Interviewer: Our nanobody covers a surface of strands, loops and an adjoining helix on a bacterial HicA family toxin, from a type II toxin-antitoxin system.

The target sequence is: MPTFGAINRRDLIYYLKQLGFEGPYSGKRHQFMIKDELRLIIPNPHEGDISKSLLSKILRQAQVSKDDWEAL

The starting nanobody is: EVQLVESGGGLVQPGGSLRLSCAASRFTFSDFLMYWVRQAPGKGLEWVSEIEPKSGSTKYPDSVKGRFTISRDNAKNTLYLQMNSLRPEDTAVYYCAAMPGENDESYLYRYKYRGQGTLVTVSS

This is the structural model for those sequences.
């Protein structure tokens, strides 16, 4: 169960698949995932986890509420 | 505004080939990342190839790699998709699409496509 906080890339991809995204696919500098008309860039920070603030930005852009995220 | 017109679809037997074209107008074609997506009956959109504006670098998912080749002719504002060794699961409406290059401020991009698409049917 994800919390609304920092998350590693593997877990982010796992939960995005549960939300219906397909991938990951290789881009030039970043991997990406696709759902319908949306292309989502998967961050690759040079160290560790994707921060809470970055996760929040991604989920807001994808119109995934905190409650929906935490119910995964 | 942006115009994209797909053509070249049709009925083809498994193992056959088709070449799709996408005529682009009303934007600076050479500045845009161009790609093909497809929608099989009852499914969502699936990305099937892309080609970068400047480097010409191409990318494909494993489902089509080695069978499909994307190319562009910036002088003619035309995008192409050569499809070889077609399979029944390649049956779909194919759309070309344009997107500004990725930048450091956005993580979500929405495909822009304008045409009706072109139907490819792969069937015995």
């Amino acid at each position: 169960m994800p919390t609304f906080g920092a998350i590693n890339r593997r877990d982010l991809i796992y939960y995005l698949k549960q939300l219906g995204f397909e991938g990951p696919y290789s881009g030039k500098r970043h991997q990406f995932m696709i759902k319908d008309e949306l292309r989502l860039i998967i961050p690759n920070p040079h160290e560790g986890d994707i921060s809470k603030s970055l996760l929040s930005k991604i989920l807001r852009q994808a119109q995934v509420s905190k409650d929906d995220w935490e119910a995964l | 505004e942006v115009q994209l017109v797909e053509s070249g679809g049709g009925l083809v037997q498994p193992g056959g080939s088709l070449r799709l074209s996408c005529a682009a107008s009303r934007f600076t074609f050479s500045d845009f990342l161009m790609y093909w997506v497809r929608q099989a009956p009852g499914k969502g959109l699936e990305w099937v190839s892309e080609i970068e504006p400047k480097s010409g670098s191409t990318k494909y998912p494993d489902s089509v790699k080695g069978r499909f080749t994307i190319s562009r002719d910036n002088a003619k504002n035309t995008l192409y998709l050569q499809m070889n060794s077609l399979r029944p699961e390649d049956t779909a409406v194919y759309y070309c699409a344009a997107m500004p290059g990725e930048n450091d401020e956005s993580y979500l991009y929405r495909y822009k496509y304008r045409g009706q698409g072109t139907l490819v049917t792969v069937s015995s």

How should we read the comparisons between its variants?

Designer: Structures and outcomes alike are computed, with binding predicted from modelled interfaces rather than measured. Each step mutates the binder, starting from the best design so far. Numbering runs sequentially along each chain, without an antibody scheme.

Interviewer: Tyr35, in CDR1, has no steady contact with the target. Does Tyr35 to His make the binder stickier?

Designer: Yes, it is predicted to be stickier, and His35 is kept. It only grazes target Ile34 and Arg39. Elsewhere, binder Lys59 gains contact with target Phe32 and binder Arg114 forms a salt bridge with target Glu37, while binder Tyr111 leaves target Ile34. The benefit may be indirect.

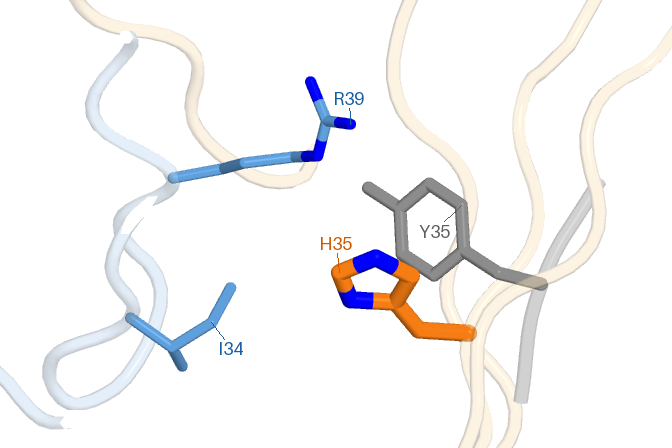
Tyr35 to His beside target Ile34 and Arg39, with the old side chain gray, the new one orange and target residues blue. Each close-up shows one of several predicted models, with close polar atoms joined by dashes; some don't hold up in repeat predictions, and the text doesn't count them.

Interviewer: In CDR3, Leu108 rests against target Leu38, Leu40 and Gln61. Is the Leu108 to Val variant a stronger binder?

Designer: Yes, much stronger in the prediction, so Val108 carries forward. It keeps those contacts, adds target Ala62 and makes a backbone hydrogen bond to target Gln61, whose own backbone now bonds to binder Arg110. A shorter hydrophobic side chain probably lets the loop settle closer.

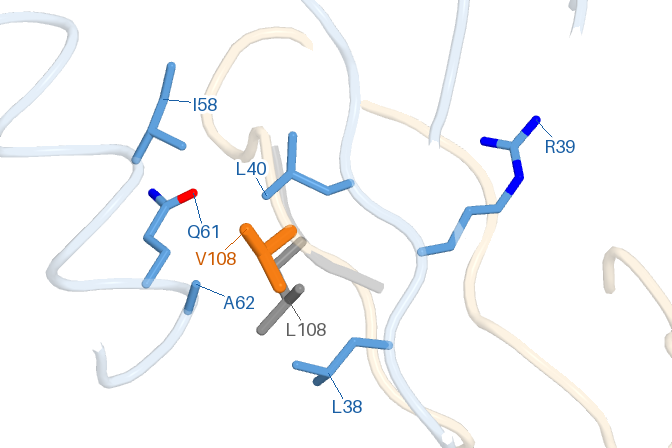
Leu108 to Val among target Leu38, Leu40, Gln61 and Ala62.

Interviewer: Tyr107 pairs backbones with target Ile41 and lies against Pro43, Leu54, Lys57 and Ile58. Arg110 touches target Leu38, Gln61 and Gln63, and Tyr111 touches target Glu37. How does binding compare after Tyr107 to Met, Arg110 to Asn and Tyr111 to Lys?

Designer: It is predicted to be far worse than for the best design so far, and all three are dropped. The model cannot place this variant reliably, so there are no contacts to explain the loss.

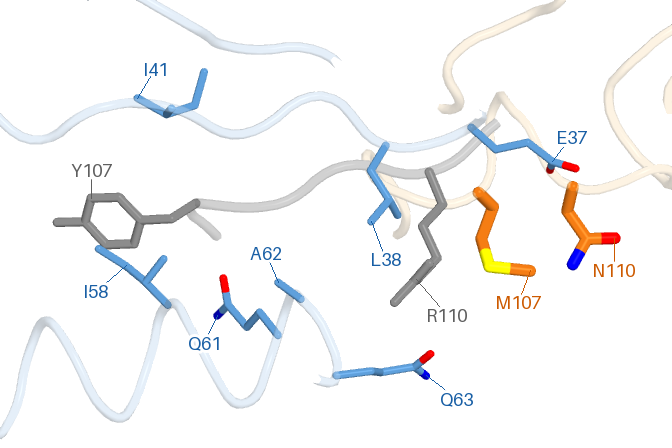
Tyr107 to Met and Arg110 to Asn, overlaid on the earlier design's pose, near target Leu38, Ile41 and Gln61.

Interviewer: Arg110 leans on target Leu38 and hydrogen bonds to target Gln63 and the Gln61 backbone. Does Arg110 to His alone make the binder stickier?

Designer: No, it is expected to be far less sticky, so arginine stays. Histidine still meets target Leu38 but makes neither hydrogen bond. Being shorter and mostly neutral, it probably lacks the reach and charge this site favors.

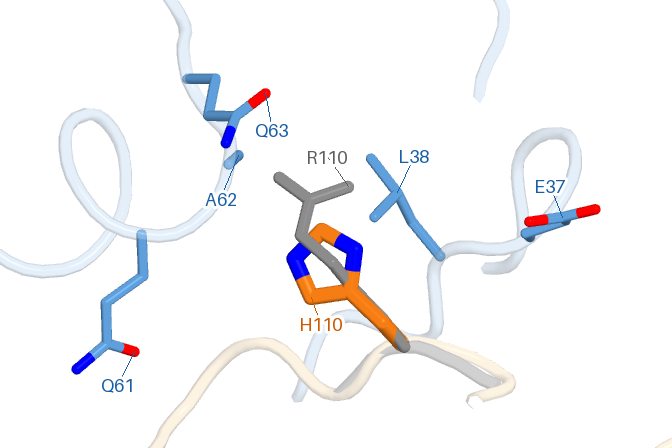
Arg110 to His near target Leu38, Gln61 and Gln63.

Interviewer: Met99, in CDR3, sits against target Arg39. Is the Met99 to Gly variant a stronger binder?

Designer: No, its predicted binding is far weaker, and it is set aside. Glycine makes no steady contact, binder Glu102 loses its salt bridge to target Arg39, and binder Glu105 and Arg110 each lose a hydrogen bond. Binder Tyr109 gains contact with target Arg39, apparently without compensating. Methionine may brace both that arginine and the loop.

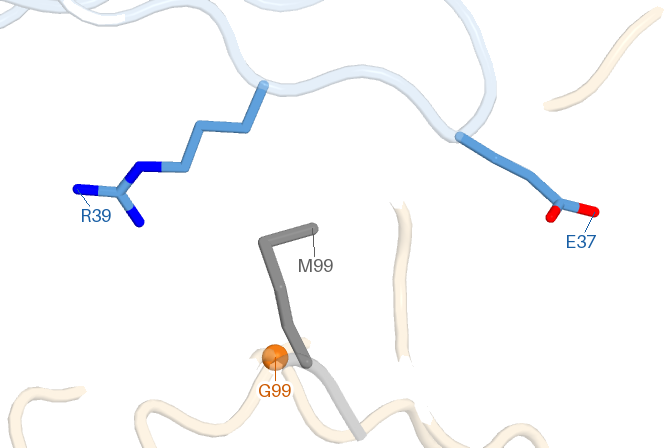
Met99 to Gly beside target Glu37 and Arg39.

Interviewer: The Glu105 backbone bonds to target Lys57 and Gln61, Ser106 brushes that glutamine, and Tyr107 spans from target Ile41 to the helix. How does the binder compare after Glu105 to Gly, Ser106 to Tyr and Tyr107 to Leu?

Designer: It is predicted to bind worse, so none is kept. Gly105 and Tyr106 only skim the target. Leu107 retains the backbone bonds but loses target Pro43 and Lys57. Reduced packing and a looser loop could both contribute.

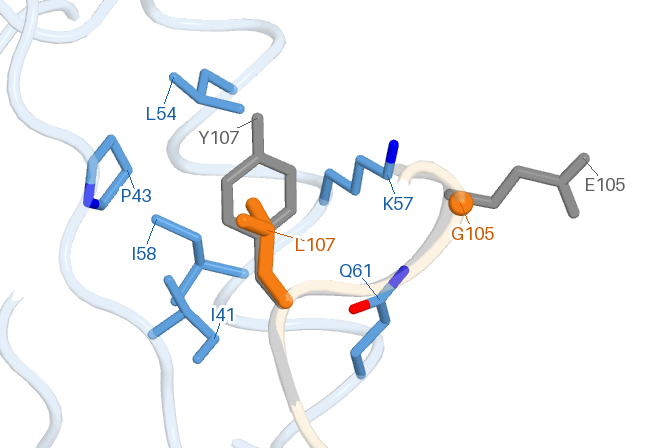
Tyr107 to Leu and Glu105 to Gly near target Ile41, Pro43, Lys57 and Gln61.

Interviewer: Glu105, Ser106 and Arg110 all meet target Gln61. Do Glu105 to Asp, Ser106 to Thr and Arg110 to Lys make the binder stickier?

Designer: No, it is about equally sticky in the model, and the best design so far stands. Asp105 bonds only to target Gln61, which Thr106 grazes. Lys110 keeps target Leu38 without arginine's hydrogen bonds, suggesting that a long, positive side chain matters more than those bonds.

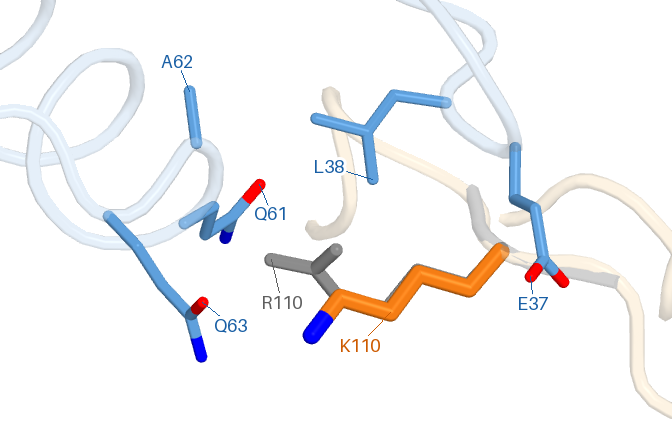
Arg110 to Lys near target Glu37, Leu38 and Gln61.

Interviewer: Given Arg110's contacts with target Leu38, Gln61 and Gln63, is the Arg110 to Tyr variant a stronger binder?

Designer: No, it is computed to be much weaker and is dropped. Tyrosine keeps target Leu38 and even the bond to the Gln61 backbone. Since lysine is tolerated with less contact, the likely trouble is lost charge near target Glu37, or a rigid ring.

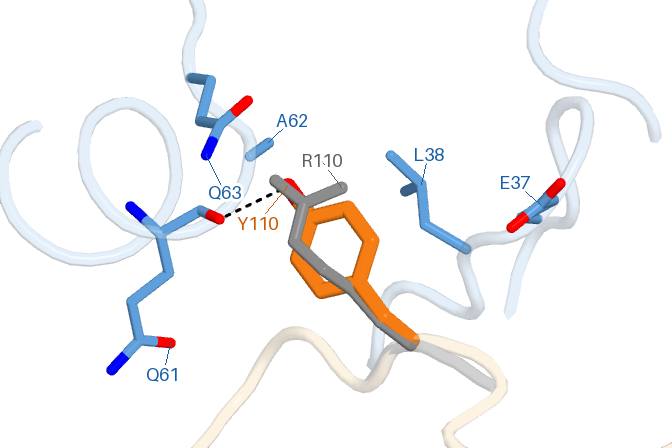
Arg110 to Tyr near target Glu37, Leu38, Gln61 and Gln63.

Interviewer: Tyr107 covers target Ile41, Pro43, Leu54, Lys57 and Ile58. Following Tyr107 to Arg, how does binding compare?

Designer: Predicted binding is far worse, so tyrosine remains. The backbone bonds survive, but packing shrinks to target Leu54 and Ile58. A charged group probably suits this largely hydrophobic patch poorly, especially beside target Lys57.

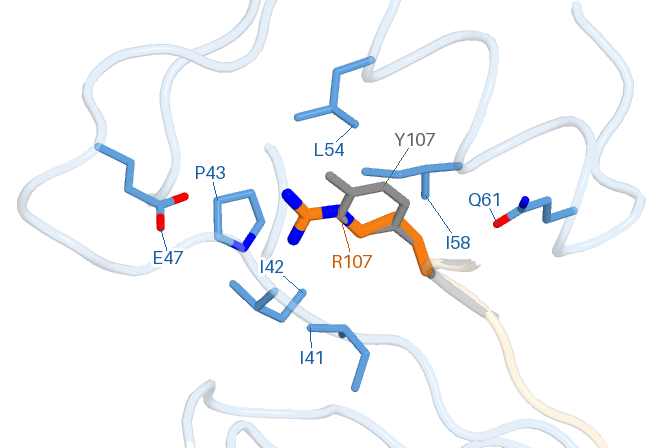
Tyr107 to Arg among target Ile41, Pro43, Leu54 and Ile58.

Interviewer: His35 grazes target Ile34 and Arg39, Ser57 in CDR2 has no steady contact, and Tyr111 rests on target Glu37. Do His35 to Tyr, Ser57 to Asp and Tyr111 to Phe make the binder stickier?

Designer: No, far less sticky by prediction, and none is retained. Tyr35 loses contact, Asp57 brushes target Lys28, and Phe111 adds backbone pairing with target Glu37. Binder Glu50 and Lys59 both leave target Phe32. Undoing the helpful histidine plausibly contributes, though this step cannot separate the three.

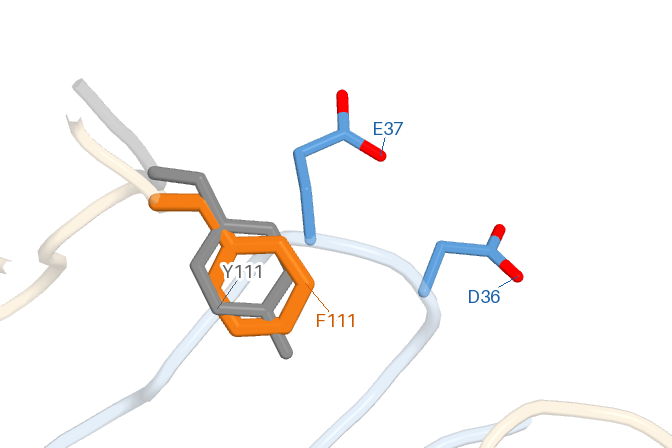
Tyr111 to Phe beside target Asp36 and Glu37.

Interviewer: In CDR3, Gly101 has no steady contact, Ser106 skims target Gln61, and Arg110 meets target Leu38, Gln61 and Gln63. How does the binder compare after Gly101 to Pro, Ser106 to Arg and Arg110 to Lys?

Designer: It is predicted to bind better, and all three carry forward. Arg106 lies against target Gln61 and Lys110 against target Glu37 and Leu38, although binder Tyr107 loses target Lys57. Pro101 has no steady contact but may stiffen the loop. The credit belongs to the combination.

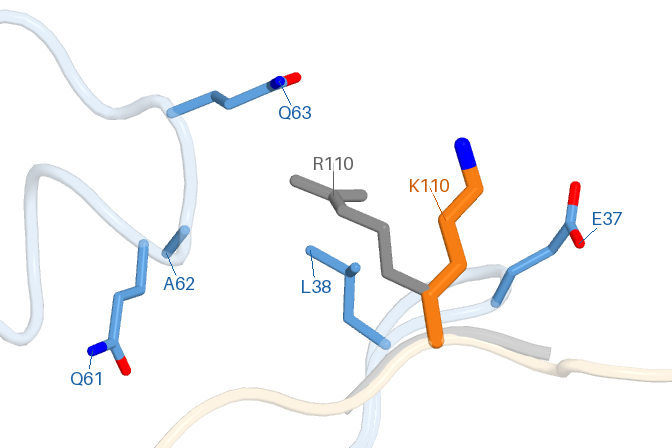
Arg110 to Lys beside target Glu37, Leu38 and Gln63.

Interviewer: Tyr107 now covers target Ile41, Pro43, Leu54 and Ile58. Is the Tyr107 to Val variant a stronger binder?

Designer: No, it is weaker in the model and is not kept. Valine preserves the backbone bonds, but its packing extends only to target Ile58. It seems too small to span the patch.

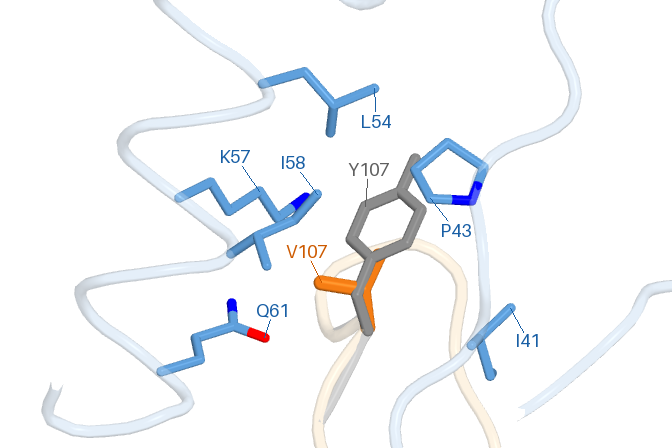
Tyr107 to Val among target Ile41, Pro43, Leu54 and Ile58.

Interviewer: Glu52, in CDR2, lightly touches target Gly27 and Lys28. Does Glu52 to Asp make the binder stickier?

Designer: No, predicted stickiness is about equal, so glutamate stays. Aspartate still brushes target Lys28, with a few contacts shifting elsewhere. This marginal contact seems to accept either acid.

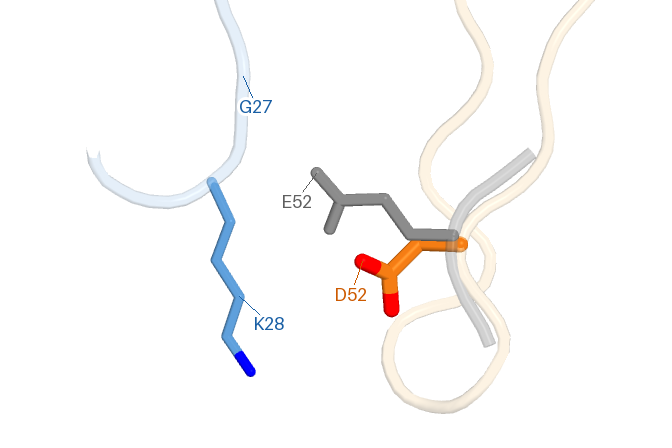
Glu52 to Asp beside target Gly27 and Lys28.

Interviewer: Glu50, also in CDR2, touches target Phe32 and forms a salt bridge with target Arg39. Is the Glu50 to Arg variant a stronger binder?

Designer: No, it is expected to be far weaker and is discarded. Arg50 puts a positive charge beside target Arg39, probably turning attraction into repulsion. Binder Lys59 also loses target Ser26 and Phe32.

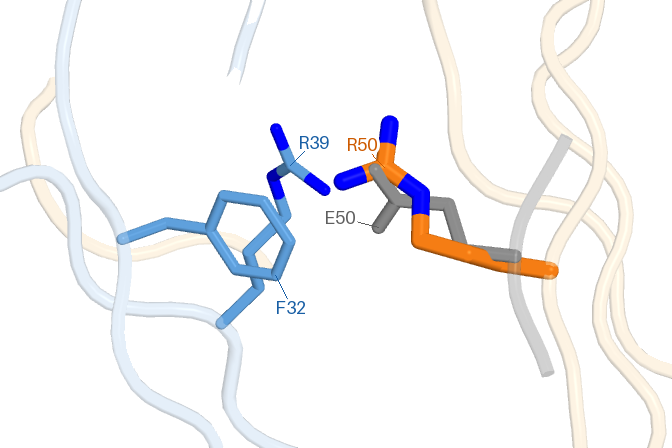
Glu50 to Arg beside target Phe32 and Arg39.

Interviewer: Glu50 and Glu102 both pair with target Arg39, while Val108 nestles against target Leu38, Leu40, Gln61 and Ala62. How does binding compare after Glu50 to Leu, Glu102 to Trp and Val108 to Asn?

Designer: It is predicted to be far worse, so none carries forward. No dependable pose emerges. Removing both acids and making a hydrophobic position polar could each hurt, but that is inference from the earlier structure.

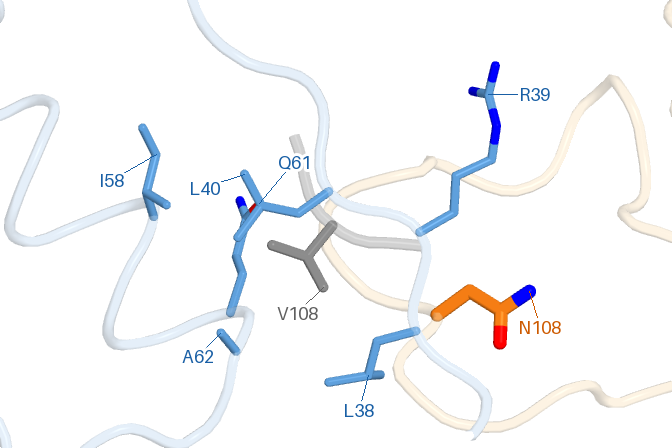
Val108 to Asn, overlaid on the earlier design's pose, near target Leu38, Leu40 and Ala62.

Interviewer: Tyr107 and Val108 cover the target's hydrophobic surface between strand and helix, and Tyr111 meets target Glu37. Do Tyr107 to Trp, Val108 to Glu and Tyr111 to Phe make the binder stickier?

Designer: No, it is computed to be far less sticky, and the set is dropped. Its placement is too uncertain to read contacts from. Burying glutamate beside the target's leucines could be costly, as could tryptophan's bulk.

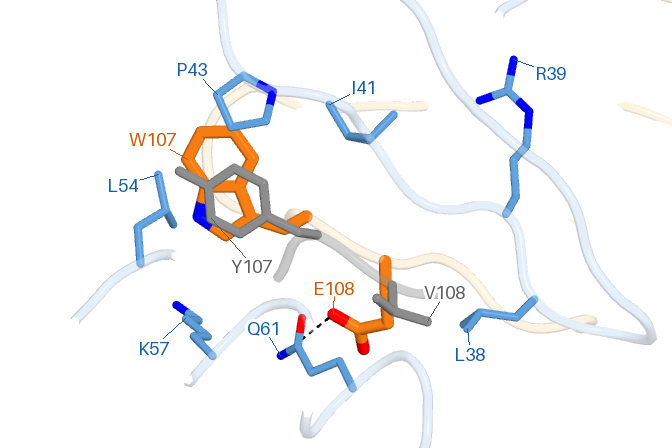
Tyr107 to Trp and Val108 to Glu near target Leu38, Ile41, Leu54 and Gln61.

Interviewer: Tyr109 pairs backbones with target Arg39 and rests on target Ile41. Is the Tyr109 to Phe variant a stronger binder?

Designer: No, it is predicted to bind about as well, and tyrosine stays. Phenylalanine keeps both interactions, so the hydroxyl appears dispensable.

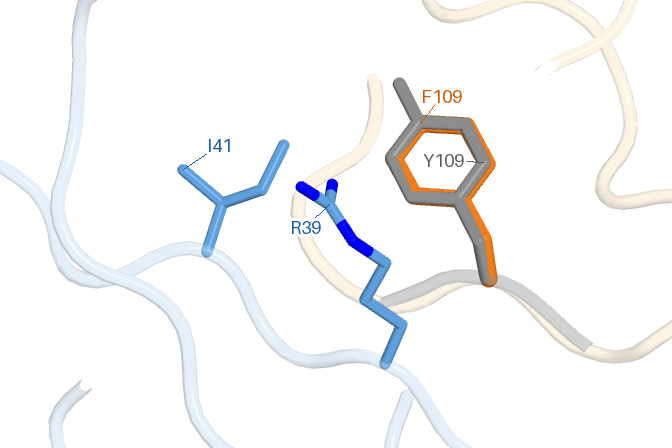
Tyr109 to Phe beside target Arg39 and Ile41.

Interviewer: Which design ranks highest overall?

Designer: The one combining Tyr35 to His, Gly101 to Pro, Ser106 to Arg, Leu108 to Val and Arg110 to Lys. It is predicted to bind far better than the start, with a confidently modelled interface.

Its sequence is: EVQLVESGGGLVQPGGSLRLSCAASRFTFSDFLMHWVRQAPGKGLEWVSEIEPKSGSTKYPDSVKGRFTISRDNAKNTLYLQMNSLRPEDTAVYYCAAMPPENDERYVYKYKYRGQGTLVTVSS

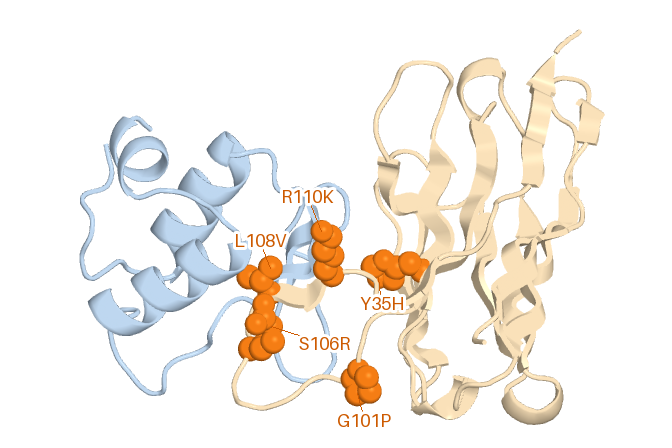
The whole final complex, with the target pale blue, the binder pale orange and side chains that differ from the start as orange spheres.

Interviewer: What does this target want from a binder?

Designer: The predictions favor a CDR3 that pairs its backbone with target Arg39 and Ile41 and covers the neighboring hydrophobic surface. On the binder, that means tyrosine at 107, compact valine at 108, either tyrosine or phenylalanine at 109, and a long, positive side chain at 110.

Around target Arg39, they favor binder acids at 50 and 102, methionine at 99 and histidine at 35. Binder Trp47 and Lys59 extend the interface over target Tyr25, Ser26, Phe32 and Ile34, though no mutation tests them. Binder Pro101 and Arg106 are supported only as a set with Lys110.

The changes to avoid in the binder, by these predictions, are positive charge at 50 or 107, smaller side chains at 107, glycine at 99, rings at 110 and, less certainly, polar or charged residues at 108.